# Minibinder variants against a betaproteobacterial antibiotic biosynthesis monooxygenase

This site asks a binder to satisfy several kinds of chemistry at once. A proline-rich loop and a short stretch of strand offer nonpolar side chains and exposed backbone, while the neighbouring helices mix methionine and valine with charged arginine and glutamate. The target is an antibiotic biosynthesis monooxygenase from unclassified Betaproteobacteria, and the binder is a helical miniprotein of 94 residues.

Target sequence: MILEVAILHIKPEEMSRFEAAFPKAEAIVSSIPGYISHELQRCIETKGRYHFLIRWESVEAHMVNFRQSPKLQDFRALVGPFFAQPPVAEHFERVTASHI

Starting binder: SELERLRERTEELLRRLAEVYRRIYRKSGYSRDYGEALNLFDSLEFLGDYVGYAMEAEARGELTEEEREELKRTAEEFFSQAEEFIREMEAKLQ

Computed backbone of the complex, before any changes:
């Protein structure tokens, strides 16, 4: 299990439209083999900055099952017009966890 | 046209970068080089979309000279970063 953290920059004037469009986009991601869960977080301090967190069974689930499928184009068509700049994504393994 | 050349160059670099990051992964798995390759690949994909939008706007007569110059500047920066990274990785993987 790995966590993808994607940093998204949305045009400030498009934030409401982006958030309204996101349920259709998340349905695409959730249909991908190896998808586990996701979360969209809006930055409190910086307008238009979001974190899209996705848990995958493996990096291959993201990089092959999603990124090499036709569904990537469907996802990008739904949310890409709202981006102010290219998204940046990295993958993380859990080191520790606690219950708070 | 100028925008078509940008699109073609973007697609070429995407293909080359995809081959490079697969080789990195095969050789060493998850690494800083692999992560950088993924980020550059995502930047080039975004650029490709933006060039496509600009081509559509140009066809409608709605692309300003300022927008065209900014797109070109951004593209040249991403192209330079990708080419430099690919050269470094090709040397390292050999």

All structures and binding effects here come from computation, and none is measured. Every swap is made in the binder, and each mutant is compared with the incumbent, the best design up to that point. The first incumbent is the starting binder, which has no reliably predicted position on the target.

1. With leucine in place of Asp49, in helix 2, the mutant ranks worse. The swap trades a negative charge for a nonpolar branch, but neither design docks convincingly, so no contact can explain the decline.

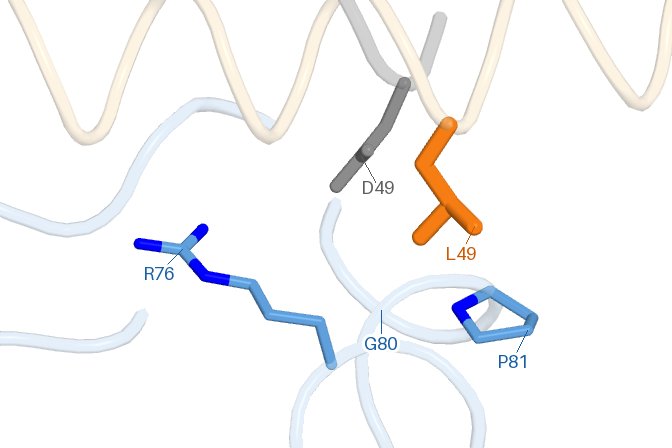
Leucine in place of Asp49 near target Arg76, Gly80 and Pro81, with the old side chain gray, the new one orange and target residues blue. In every panel, a dashed line is a polar contact in that particular model; the text counts only contacts that most of the models share.

2. Methionine in place of Asn39, also in helix 2, makes the modelled interaction weaker. A short hydrogen-bonding amide becomes a long, flexible thioether. The binder's placement is uncertain both before and after, which leaves the cause open.

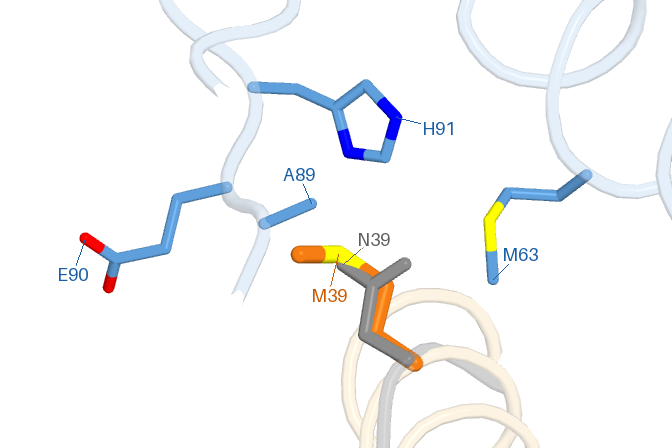
Methionine in place of Asn39 near target Met63, Ala89, Glu90 and His91, with the old binder overlaid on the new pose.

3. This mutant has histidine in place of both Tyr21 (helix 1) and Tyr30 (the following loop), plus leucine in place of Ser43 and aspartate in place of Tyr50 (both helix 2). It ranks worse. Three large aromatic side chains are replaced together, and without a dependable pose the loss cannot be assigned to any one swap.

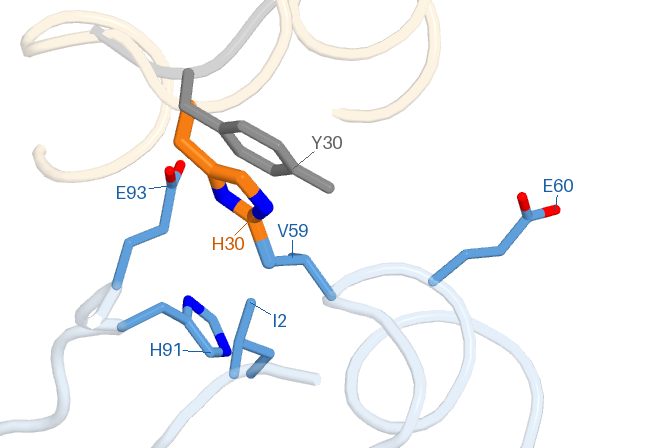
Histidine in place of Tyr30, with target Val59, Glu60 and His91.

4. Phenylalanine in place of Leu38, valine in place of Asn39, isoleucine in place of Phe46 and tyrosine in place of Asp49 are together predicted to be damaging. Helix 2 becomes less polar, yet the binder still finds no settled position, and the individual effects cannot be separated.

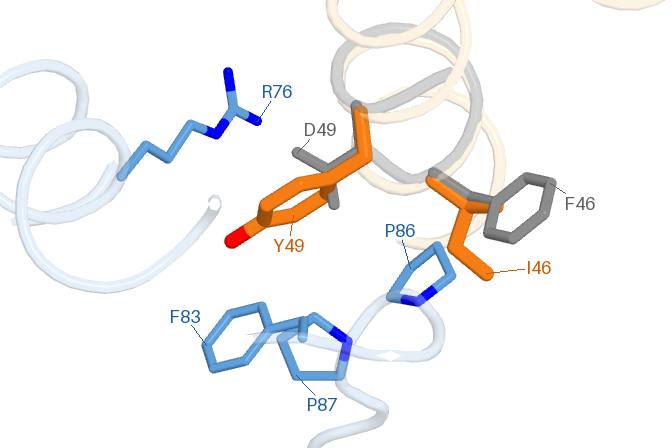
Isoleucine in place of Phe46 and tyrosine in place of Asp49 near target Arg76, Phe83, Pro86 and Pro87, with the old binder overlaid on the new pose.

5. With tyrosine in place of Glu45, midway along helix 2, the modelled interaction gets weaker. An acid gives way to a neutral ring, but the docking is too uncertain to say what either touches.

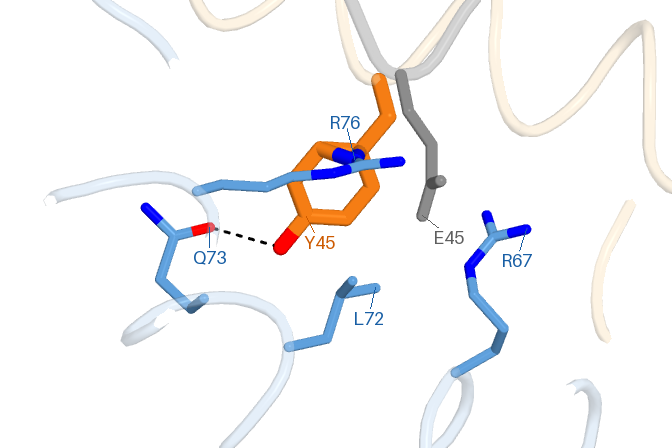
Tyrosine in place of Glu45, with target Arg67, Leu72, Gln73 and Arg76.

6. Tryptophan in place of Glu45 ranks worse, again without a trustworthy pose. Two aromatics have now lost to glutamate, which suggests that this position favors negative charge or a slimmer side chain. The starting binder remains the incumbent.

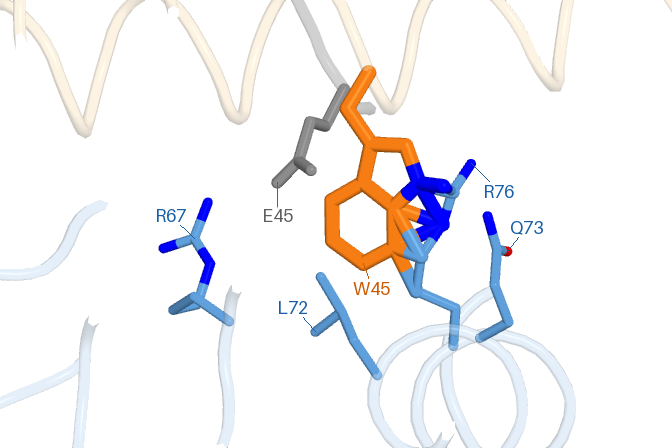
Tryptophan in place of Glu45, with target Arg67, Leu72, Gln73 and Arg76.

7. With leucine in place of Asp42, in helix 2, the modelled interface improves greatly. The binder now takes a well-defined position, with Leu42 resting against target Pro87, Val88 and Ala89. A carboxylate is costly to strip of water beside such nonpolar residues, whereas leucine gains from burial, and that probably explains the difference. This mutant becomes the incumbent.

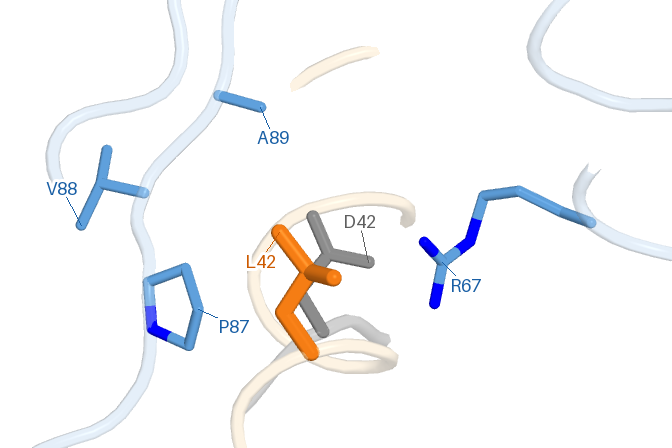
Leucine in place of Asp42, with target Arg67, Pro87, Val88 and Ala89.

8. Glycine in place of Asp49 is predicted to be tolerated, ranking about level with the incumbent. The aspartate's salt bridge to target Arg76 disappears, glycine makes no lasting contact, and binder Glu45 loses a backbone hydrogen bond with the same arginine. These links appear to add little net benefit, as is common for polar pairs competing with water. The swap is not kept.

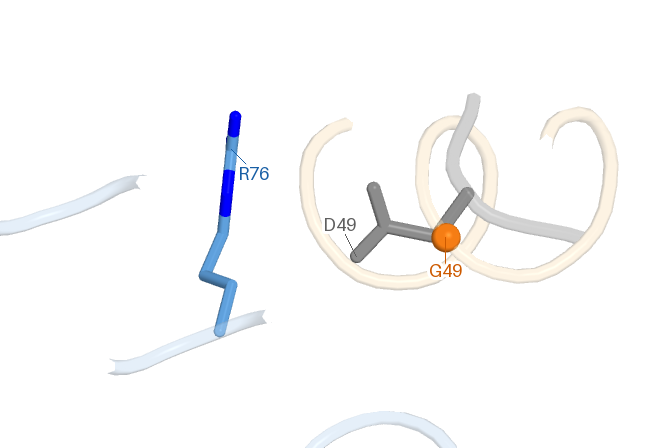
Glycine in place of Asp49, with target Arg76.

9. Glutamine in place of Tyr25, in helix 1, makes the modelled interaction much weaker. The tyrosine lies against target Glu60 and hydrogen-bonds to it, while the mutant cannot be placed reliably at all. Glutamine can also donate hydrogen bonds, so the ring's bulk or its support of the binder's fold may be what is missed.

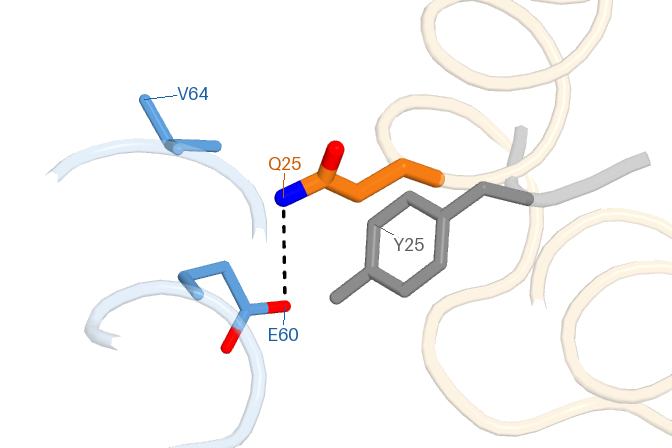
Glutamine in place of Tyr25, with target Glu60 and Val64.

10. Glutamate in place of Leu42 is predicted to be severely damaging. The packing against target Pro87, Val88 and Ala89 goes, along with any definite pose. Both acids fare poorly at this position, supporting the inference that the patch needs a nonpolar partner.

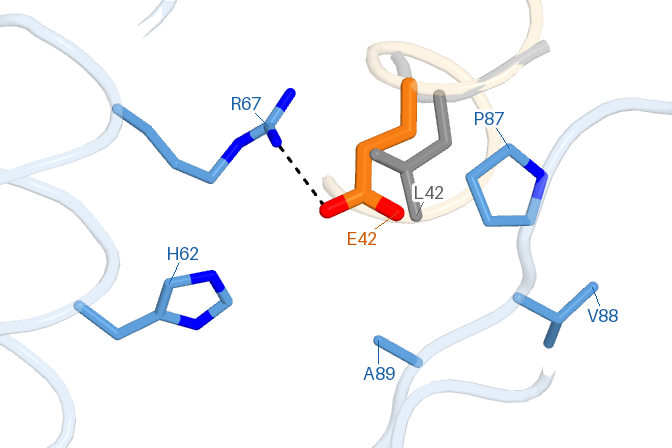
Glutamate in place of Leu42, with target Pro87, Val88 and Ala89.

11. With arginine in place of Asn39, the mutant ranks far worse. Asparagine sits against target Val88 and hydrogen-bonds to the backbone of Ala89; arginine instead forms a salt bridge with target Glu90, and the binder shifts. Binder Leu38 leaves target His62 and Ala89 for Val59, binder Leu42 gains target His62 and Met63, and binder Tyr25 loses its hydrogen bond to target Glu60. The new charge pair seems to come at the price of a poorer overall fit.

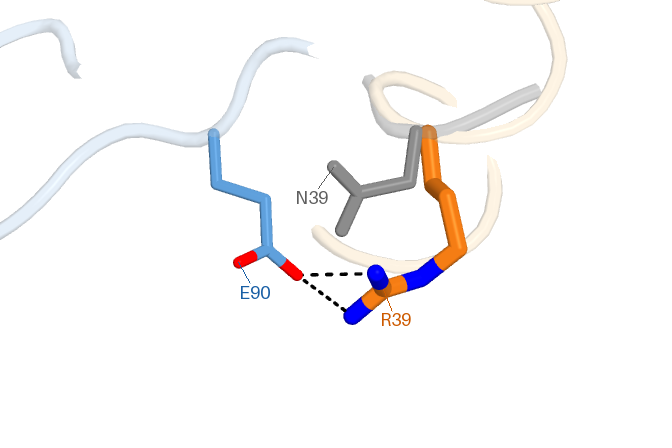
Arginine in place of Asn39 near target Glu90, with the old binder overlaid on the new pose.

12. This mutant combines leucine in place of Tyr25, glycine in place of Tyr30, histidine in place of Asn39 and tyrosine in place of Glu45. The modelled interface deteriorates sharply. Positions 25 and 30 lose steady contact, including both hydrogen bonds to target Glu60, and His39 only grazes target Glu90. Tyr45 leans on target Met63 and Arg67, giving up glutamate's salt bridge to Arg67 and its contacts with Arg76. The binder also moves, rearranging the packing of its Tyr21, Leu38 and Leu42, and no single swap can be blamed.

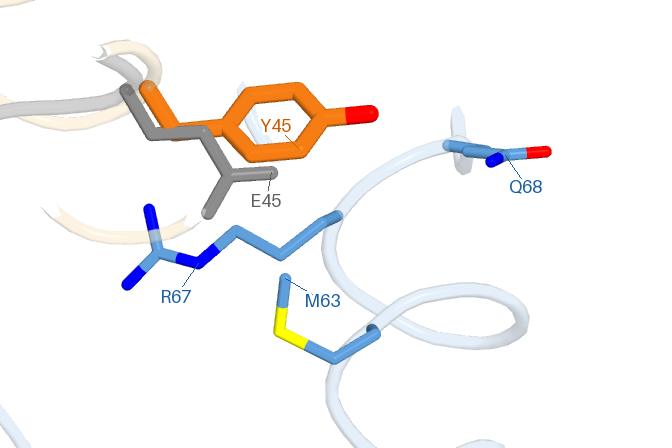
Tyrosine in place of Glu45 near target Met63, Arg67 and Gln68, with the old binder overlaid on the new pose.

13. Glutamine in place of Tyr21, in helix 1, makes the modelled interaction much stronger. The contacts do not explain this: tyrosine packs against target Met63, which glutamine merely brushes. Binder Tyr25 also loses its hydrogen bond to target Glu60, and binder Leu38 its contact with target His62, so neither link looks essential. The mutant takes over as incumbent, carrying Gln21 and Leu42.

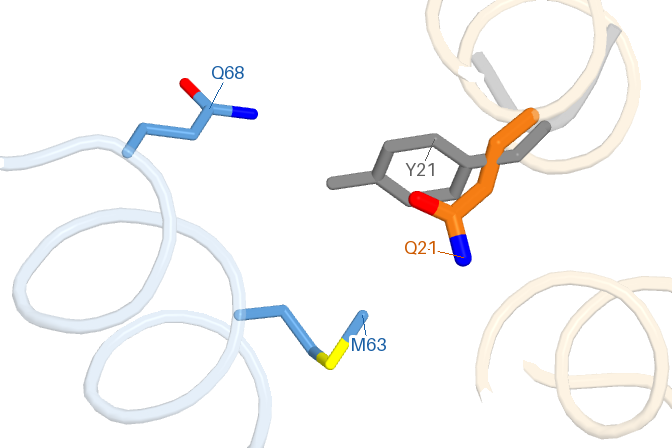
Glutamine in place of Tyr21, with target Met63 and Gln68.

14. Helix 2 receives phenylalanine in place of Leu38, isoleucine in place of Phe41, lysine in place of Ser43 and tyrosine in place of Phe46, and the mutant ranks better. Phe38 keeps leucine's contacts with target Met63, Arg67 and Ala89 and adds His62 and His91. Tyr46 still covers the target loop from Phe83 to Pro86 and gains a hydrogen bond to the Ala84 backbone. As before, position 41 skims target Arg67 and position 43 rests on target Pro86, though Leu42 loses target Pro87. The added contacts plausibly help, but no swap is isolated. All four pass into the new incumbent.

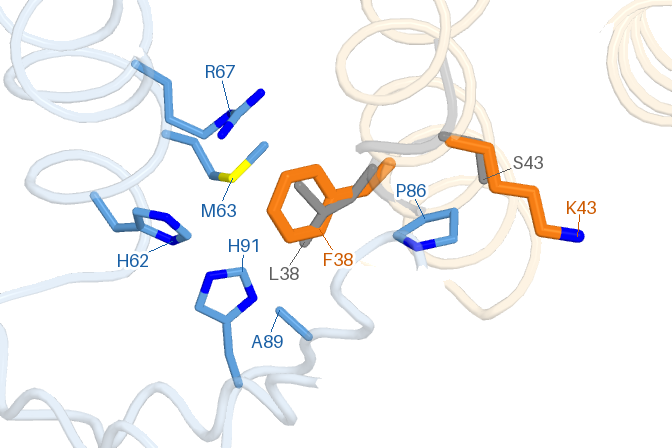
Phenylalanine in place of Leu38 and lysine in place of Ser43, with target His62, Met63, Arg67, Pro86, Ala89 and His91.

15. Tyrosine in place of Asn39 leaves the ranking essentially unchanged. The ring keeps contact with target Val88 but lacks the hydrogen bond to the Ala89 backbone, which therefore seems dispensable here. Binder Leu42 regains target Pro87 while binder Phe38 loses target His91. The incumbent stays.

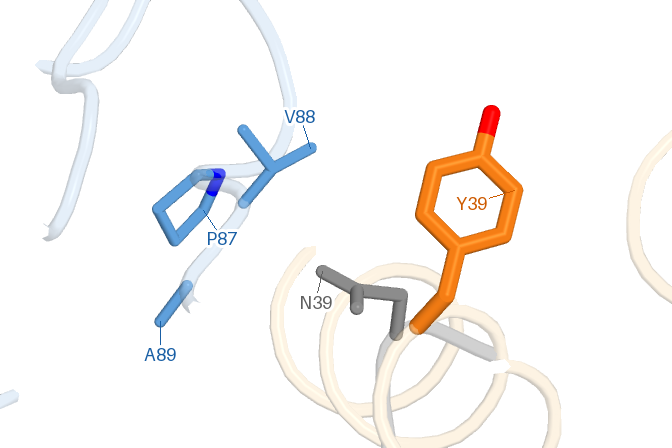
Tyrosine in place of Asn39, with target Pro87, Val88 and Ala89.

16. Arginine in place of Tyr25, leucine in place of Tyr30, isoleucine in place of Asn39 and glutamate in place of Asp49 are jointly predicted to be highly damaging. In the incumbent, Tyr25 lightly touches target Glu60, Tyr30 holds target Val59 and Glu60, Asn39 meets the target strand and Asp49 pairs with target Arg76. The mutant has no credible docked position. Losing the tyrosines is a possible cause, consistent with mutants 9 and 12, but the swaps are confounded.

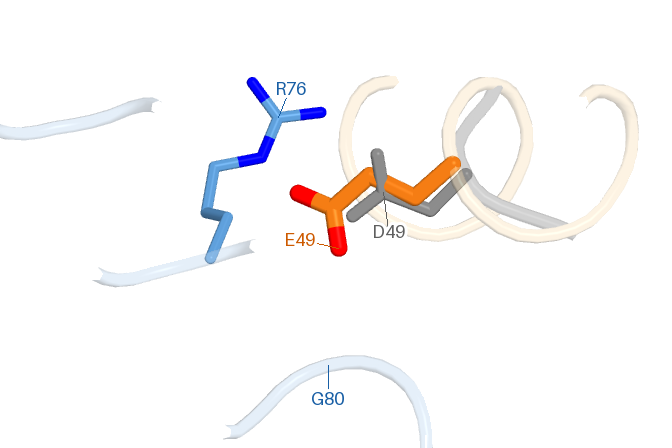
Glutamate in place of Asp49 near target Arg76 and Gly80, with the mutant overlaid on the earlier design's pose.

17. With aspartate in place of Asn39, the modelled interaction is about as strong as before. Aspartate only just reaches target Ala89, without asparagine's hydrogen bond or its packing against Val88. Again binder Leu42 picks up target Pro87 and binder Phe38 lets go of target His91, so gains and losses may roughly cancel. Asn39 is retained.

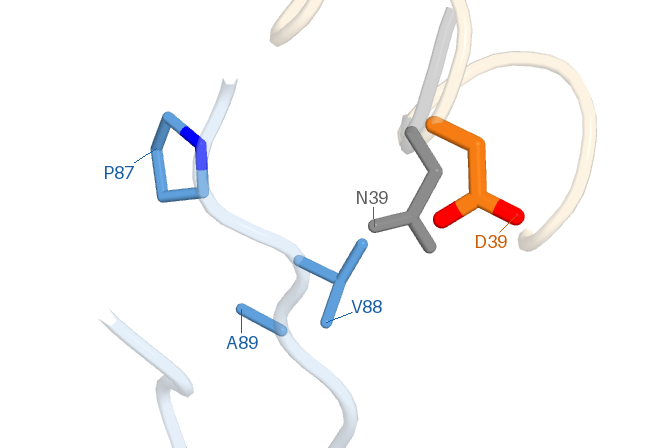
Aspartate in place of Asn39, with target Pro87, Val88 and Ala89.

18. Methionine in place of Phe38 is predicted to be tolerated, with no clear gain or loss. It keeps the contacts with target Met63, Ala89 and His91 and drops His62 and Arg67. A sizeable nonpolar side chain apparently suffices without being aromatic. The incumbent keeps Phe38.

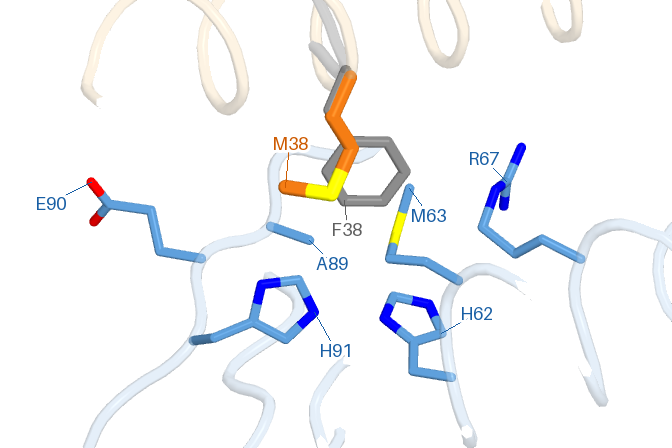
Methionine in place of Phe38, with target His62, Met63, Arg67, Ala89 and His91.

The best design overall is mutant 14, which ranks far better than the start and has a confidently predicted interface. It differs from the start by Gln21, Phe38, Ile41, Leu42, Lys43 and Tyr46.

Final binder: SELERLRERTEELLRRLAEVQRRIYRKSGYSRDYGEAFNLILKLEYLGDYVGYAMEAEARGELTEEEREELKRTAEEFFSQAEEFIREMEAKLQ

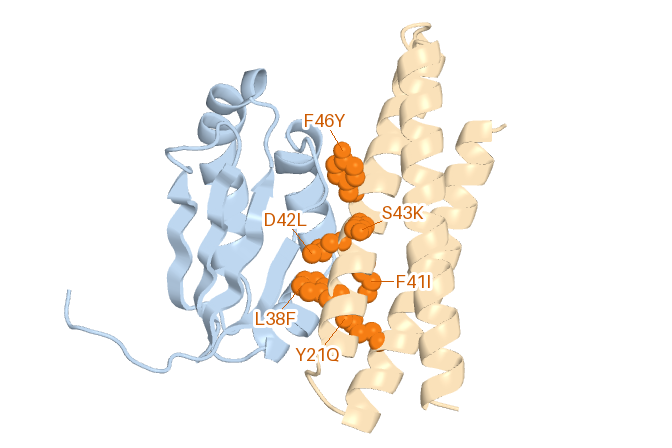
The whole final complex, with the target pale blue, the binder pale orange and side chains that differ from the start as orange spheres.

The predictions favor a binder that lays a largely nonpolar face of helix 2 across the target's strand and proline-rich loop. The clearest preference is for leucine at binder position 42, against target Val88. Position 38 suits phenylalanine or methionine beside target Met63, Ala89 and His91. An aromatic ring at 46 covers the target loop, with tyrosine adding a backbone hydrogen bond, and glutamine is strongly favored over tyrosine at 21.

Around this centre, the modelled binder pairs Glu45 with target Arg67 and Tyr30 with target Val59 and Glu60, and the predictions favor keeping Tyr25. Binder Tyr50 hydrogen-bonds to target Lys11 and the backbone of Pro81 and Phe83, while binder Tyr34, Lys43, Tyr53 and Phe78 add packing, though none of these five is tested alone. There is latitude at binder position 39, where asparagine, tyrosine and aspartate rank alike, and at 49, where glycine matches aspartate.

The predictions argue against an acid at 42, arginine at 39 and glutamine at 25. More tentatively, because those mutants lack reliable poses and come from the poorly docked start, they also disfavor aromatics at 45, methionine at 39 and leucine at 49.